Q: What are the sequences, and how does the starting design sit?

A: The target is a TerB family tellurite resistance protein from Azospirillum, possibly a single domain: MANIDDTPNTASNIGPNEDEAQAVAAGCALLATVEDADPGTVRERLRALLSAANLPPDTLDEAARAFDGHTRHIQDDPTAGEADAMGLLRQVKGDVNAAKRTMETCRDAADGNGGLSPAQAAMARKLCESLNLSPTQFGL

The binder is a nanobody: QVQLVETGGGLVQPGGSLRLSCTASGFTFEFGKTTWYRQAPGKQRELVAVIRPISGRTNYTDSVRGRFTISRDNTKNMVYLQMNSLKPEDTAVYYCNVNGGPSWGQGTQVTVSS

Structures and outcomes here come from computation, with no assay behind them. Numbering runs sequentially along each chain, without an antibody scheme.

The nanobody lies against target helices. In CDR1, Thr28 hydrogen-bonds to target Asp84, Phe31 rests on Gly69, His70, His73 and Asp84, and Lys33 pairs with Asp19. In CDR2, Arg52 and Arg57 form salt bridges with target Glu18, Asp19 and Glu62, while Pro53 meets Leu88 and Ile54 meets Ala66 and Gly69. Binder Leu47, Val50 and Asn59 surround target Ile14, and CDR3's Asn99 lies against target Gly87 and Leu88.

Q: The first trial is G100N in CDR3, where the glycine only grazes target Asp6. What is the predicted impact on binding?

A: Strongly positive, most likely. Asn100 hydrogen-bonds to target Asp19 and the Gln91 backbone, probably supplying polar links that glycine cannot. Binder Ser55 also gains a hydrogen bond to Glu62, and the Phe31 backbone one to His70. This becomes the incumbent, the design that further mutations build on.

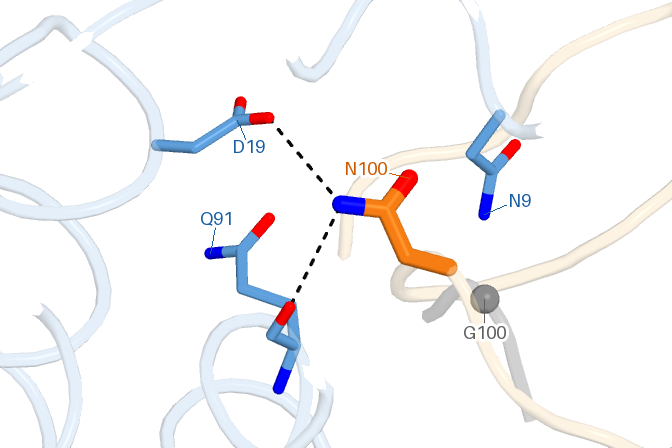
G100N beside target Asp19 and Gln91, with the old side chain gray, the new orange and target residues blue. In every panel, a dashed line is a polar contact in that particular model; the description keeps to bonds found in a majority of the models.

Q: CDR3's Pro102 has no steady target contact. Does P102H make the binder stick better?

A: No, predicted binding is worse. His102 finds no steady partner either, and binder Arg52 actually gains salt bridges, so the contacts do not explain the decline. The incumbent stays.

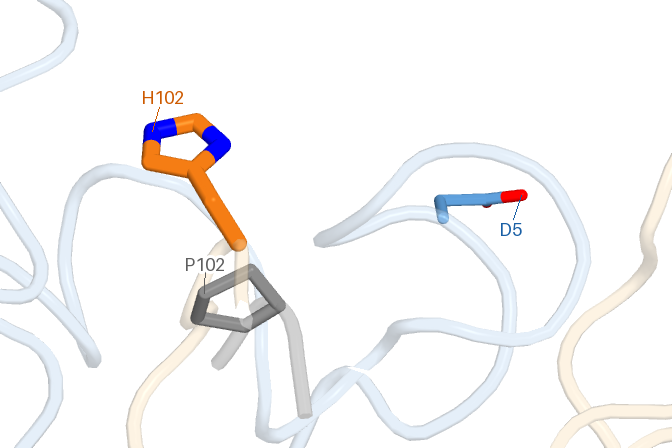
P102H, shown with target Asp5.

Q: R52Y and S55K change CDR2, where Arg52 pairs with target Glu18 and Ser55 bonds to Glu62. Is binding increased, decreased or unchanged?

A: Greatly decreased, by prediction. The pose shifts. Tyr52 hydrogen-bonds to Glu18 and touches Gln22, but forms no salt bridge, while Lys55 lies against the like charge of target Arg65. Either could be costly, and neither is kept.

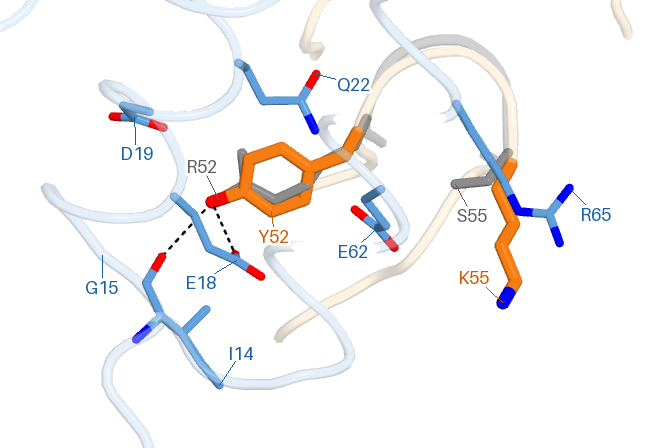
R52Y and S55K among target Glu18, Gln22, Glu62 and Arg65.

Q: K33L and R52H replace the binder's salt-bridge partners for target Asp19 and Glu18. How does recognition change?

A: It is predicted to worsen sharply. Leu33 and His52 only brush the target, and binder Asn100 loses its bond to Asp19. Removing two positive charges from this acidic patch is the likely cause, though their shares cannot be separated. The incumbent stands.

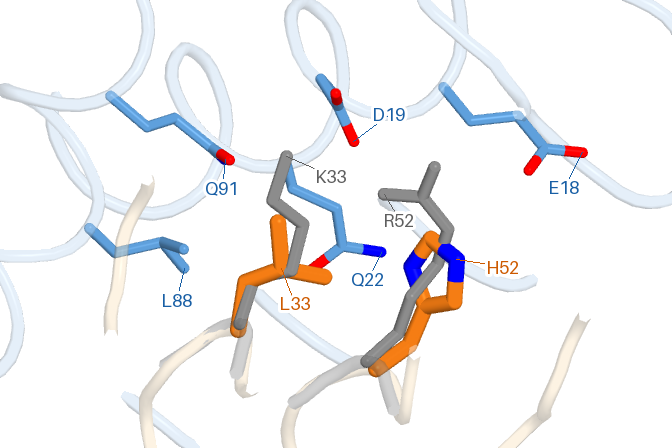
K33L and R52H near target Glu18, Asp19 and Gln22.

Q: CDR3's Asn99 bonds to the target's Gly87 backbone and nestles against Leu88. What would you anticipate from N99F?

A: A steep predicted decline. The nanobody adopts a different pose, with Phe99 against target Ala52. The ring cannot make the hydrogen bond and may be too bulky for the original spot. Asn99 stays.

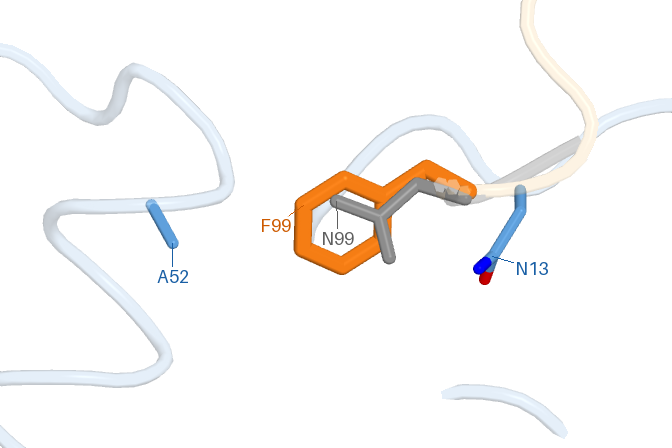
N99F near target Asn13 and Ala52, with the old binder laid onto the new pose.

Q: How would you describe the impact of S55D, at the serine that bonds to target Glu62?

A: Negative, the prediction suggests. Asp55 gains a salt bridge with target Arg65, but the Glu62 bond goes, as do those from binder Phe31 to His70 and Asn100 to Asp19. One new charge pair apparently cannot repay those losses, so the mutation is dropped.

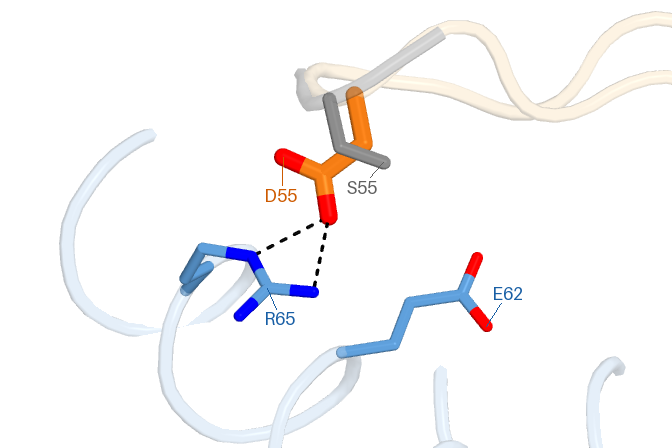
S55D with target Glu62 and Arg65.

Q: Binder Phe31 covers target Gly69, His70, His73 and Asp84, and Pro53 touches Gln22 and Leu88. Do F31S and P53N together improve binding?

A: No, predicted binding is far worse. No reliable placement emerges, so new contacts cannot be read. Losing the ring's broad surface or the proline's rigidity could be responsible. Both original residues stay.

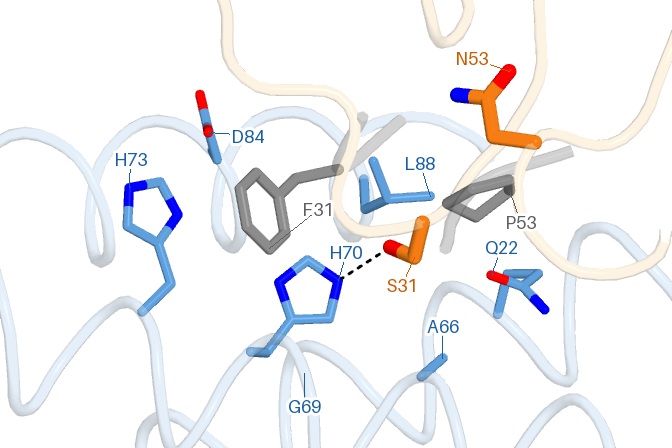
F31S and P53N with target Gln22, Gly69, His70, His73 and Leu88.

Q: S55Q puts a longer neutral residue where the serine bonds to target Glu62. How would you classify the effect?

A: As a large predicted decrease. Gln55 leans on target Arg65 instead, and the bonds to Glu62, His70 and Asp19 all disappear. Since no charge is added, serine's small size and precise reach probably matter. The incumbent keeps it.

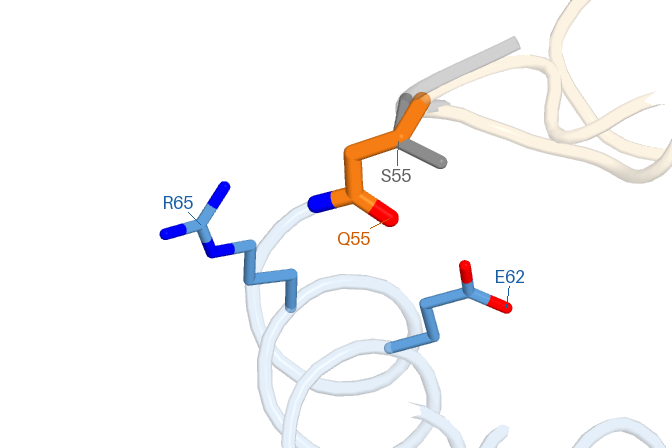
S55Q with target Glu62 and Arg65.

Q: CDR2's Ile54 rests on target Arg65 and Gly69, while Pro102 has no steady partner. How do I54V and P102D alter recognition?

A: Predicted recognition improves. The pose shifts, Val54 adds Ala66 to those contacts, and binder Asn100 gains a hydrogen bond to target Gln91. Asp102 makes no steady contact. The shorter valine may seat better on the helix, but the credit belongs to the pair, and both join the incumbent.

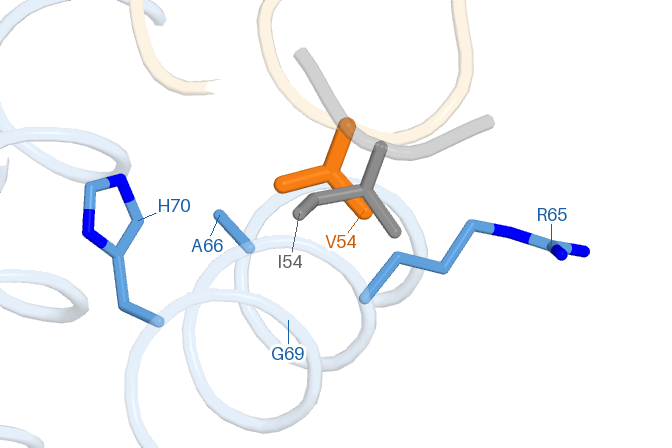
I54V against target Arg65, Ala66 and Gly69.

Q: In CDR1, Phe27 skims target Asp84, and Phe31 lies on Gly69, His70 and His73. What do you expect from F27M with F31Y?

A: A predicted improvement. Met27 still only skims Asp84, while Tyr31 keeps the ring's contacts and the backbone bond to His70, and also packs against Asp84. That wider coverage may help, though Met27 could contribute by shaping the loop. Both are carried forward.

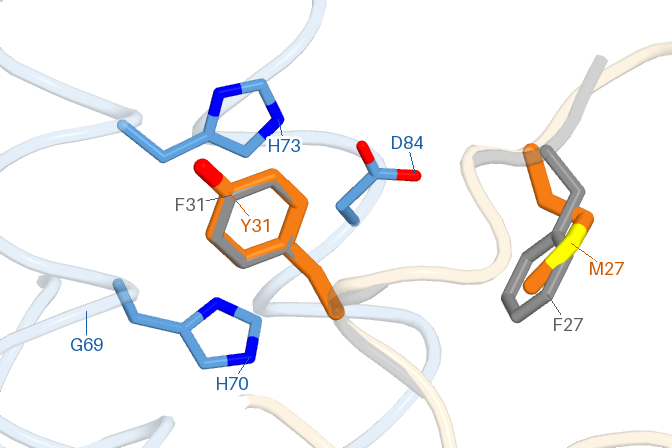
F27M and F31Y near target Gly69, His70, His73 and Asp84.

Q: Binder Thr28 bonds to target Asp84 through side chain and backbone, and Arg57 pairs with Asp58 and Glu62. What impact do T28I and R57P have?

A: Strongly negative, most likely, by the prediction. In a shifted pose, Ile28 scarcely reaches His73 and Asp84, Pro57 merely rests on Glu62, and binder Ser55 loses its hydrogen bond. Stripping polar partners from acids at two sites is a plausible cause. Neither is kept.

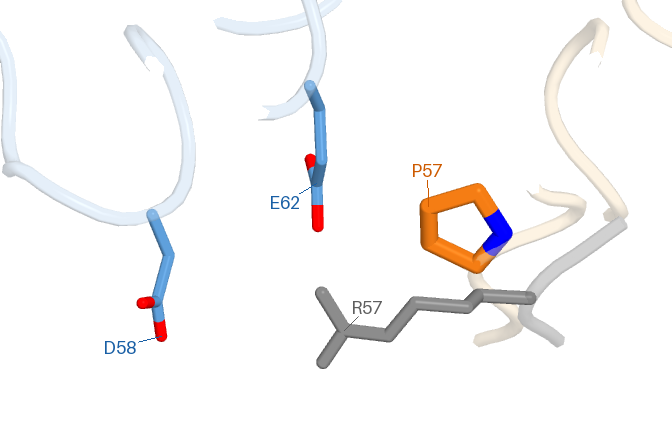
R57P beside target Asp58 and Glu62.

Q: Binder Tyr31 covers the patch around target His70, and Asn59 bonds to the Thr10 backbone. Do Y31R and N59D make it stick better?

A: No, binding is predicted to be much worse, and the pose is too uncertain to interpret. Arginine lacks the aromatic ring, and aspartate brings negative charge toward a largely acidic site; either might hurt. The incumbent remains.

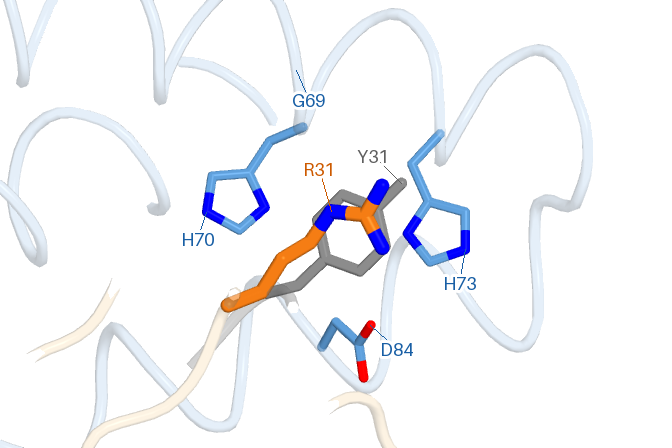
Y31R with target Gly69, His70, His73 and Asp84.

Q: Y31Q and V54Y change that same tyrosine and the valine resting on target Arg65, Ala66 and Gly69. Increased, decreased or unchanged?

A: Predicted binding is greatly decreased, with no dependable pose. Glutamine gives up the ring, while Tyr54 may crowd a helix face that suits a compact residue. The blame cannot be divided, and both are discarded.

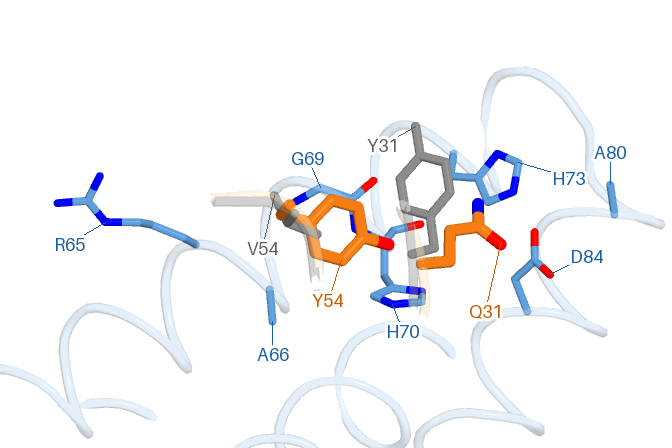
Y31Q and V54Y near target Ala66, Gly69 and His70, with the variant laid onto the earlier design's pose.

Q: Binder Arg52 pairs with target Glu18 and touches Ile14 and Glu62, while Asn100 bonds to Asp19 and touches Gln91. How do R52Y and N100D affect recognition?

A: It worsens greatly in the prediction. The pose shifts, Tyr52 only packs against Glu18, and Asp100 sits near the like charge of Asp19. Both mutations make the binder less positive opposite acids, which probably explains the loss. Neither is adopted.

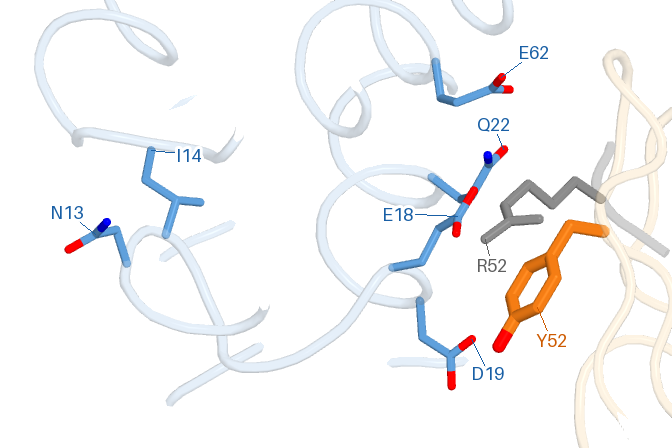
R52Y near target Ile14, Glu18 and Glu62.

Q: Binder Val50 touches target Ile14, and Asn99 fits against Gly87 and Leu88. What would you anticipate from V50F with N99Y?

A: A large predicted decline, with no trustworthy placement. Both rings may be too big. Phenylalanine alone at 99 also fared badly, so Tyr99 is a suspect, while the effect of Phe50 remains unknown. The incumbent holds.

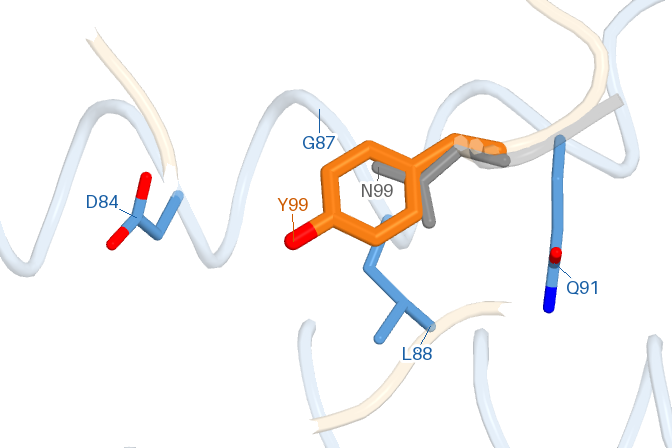
N99Y with target Asp84, Gly87, Leu88 and Gln91.

Q: S55D and N100F replace the binder's hydrogen-bond donors to target Glu62 and Asp19. What is the impact?

A: Strongly negative, as modelled. In a shifted pose, Asp55 pairs with target Arg65 but sits near Glu62's like charge, and Phe100 rests on Asp19 without bonding. S55D was already unfavorable alone, and covering an acid with a nonpolar ring may add to the cost. Both are set aside.

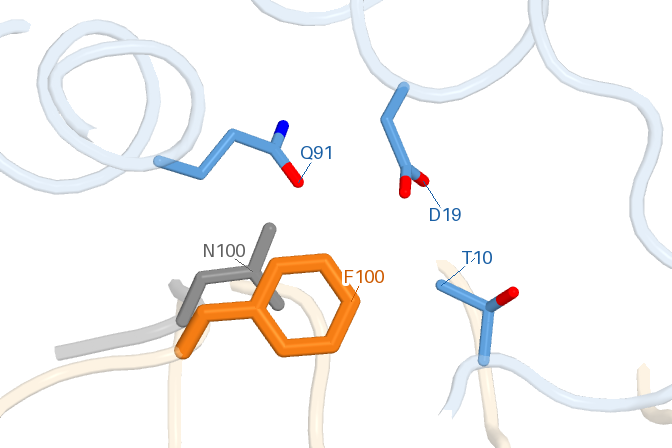
N100F near target Thr10, Asp19 and Gln91.

Q: Binder Met27 grazes target Asp84, and Tyr31 covers the His70 patch. Do M27I and Y31F improve binding?

A: No, predicted binding is far worse. Ile27 still grazes Asp84 and Phe31 covers the same residues, but the pose shifts and the backbone bond to His70 is lost. Phe31 made that bond in earlier designs, so the missing hydroxyl need not be the cause; branched Ile27 might disturb the loop. Neither is kept.

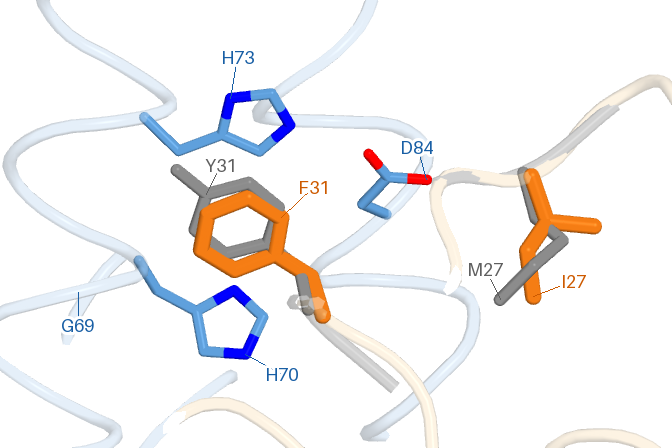
M27I and Y31F near target Gly69, His70, His73 and Asp84.

Q: Which design is best overall?

A: The incumbent carrying F27M, F31Y, I54V, G100N and P102D. It has a confidently modelled interface and is predicted to bind far better than the start: QVQLVETGGGLVQPGGSLRLSCTASGMTFEYGKTTWYRQAPGKQRELVAVIRPVSGRTNYTDSVRGRFTISRDNTKNMVYLQMNSLKPEDTAVYYCNVNNGDSWGQGTQVTVSS

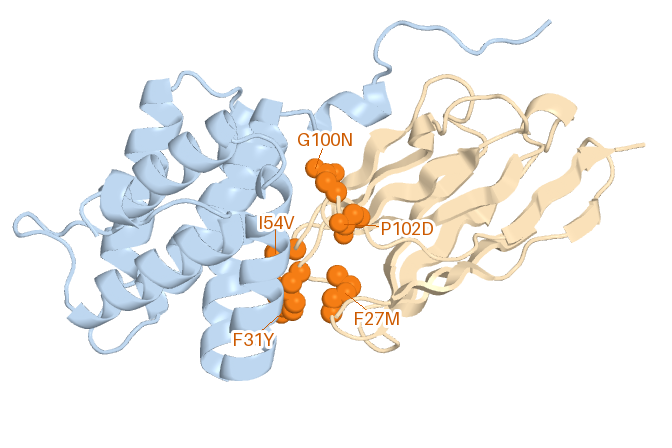
The final complex, with the target pale blue, the binder pale orange and side chains that differ from the start as orange spheres.

Q: What does this target want from a binder?

A: The predictions favor positive charges and compact hydrogen-bond donors facing its acids. Binder Lys33, Arg52 and Arg57 pair with target Asp19, Glu18 and Asp58/Glu62, while Thr28, Ser55 and Asn100 bond to Asp84, Glu62 and Asp19. Asn99 and Asn59 reach the target backbone.

They also favor an aromatic at binder position 31, tyrosine in the best design, over target Gly69, His70 and His73, with compact Val50, Pro53 and Val54 on Ile14, Leu88 and Ala66. Evidence is clearest at binder positions 55, 99 and 100, where single mutations isolate the effect.

The predictions argue against removing the positive charges, replacing Ser55, putting a ring at 99, or placing an acid or a ring at 100. Even position 102, with no steady contact, cannot be assumed free to change.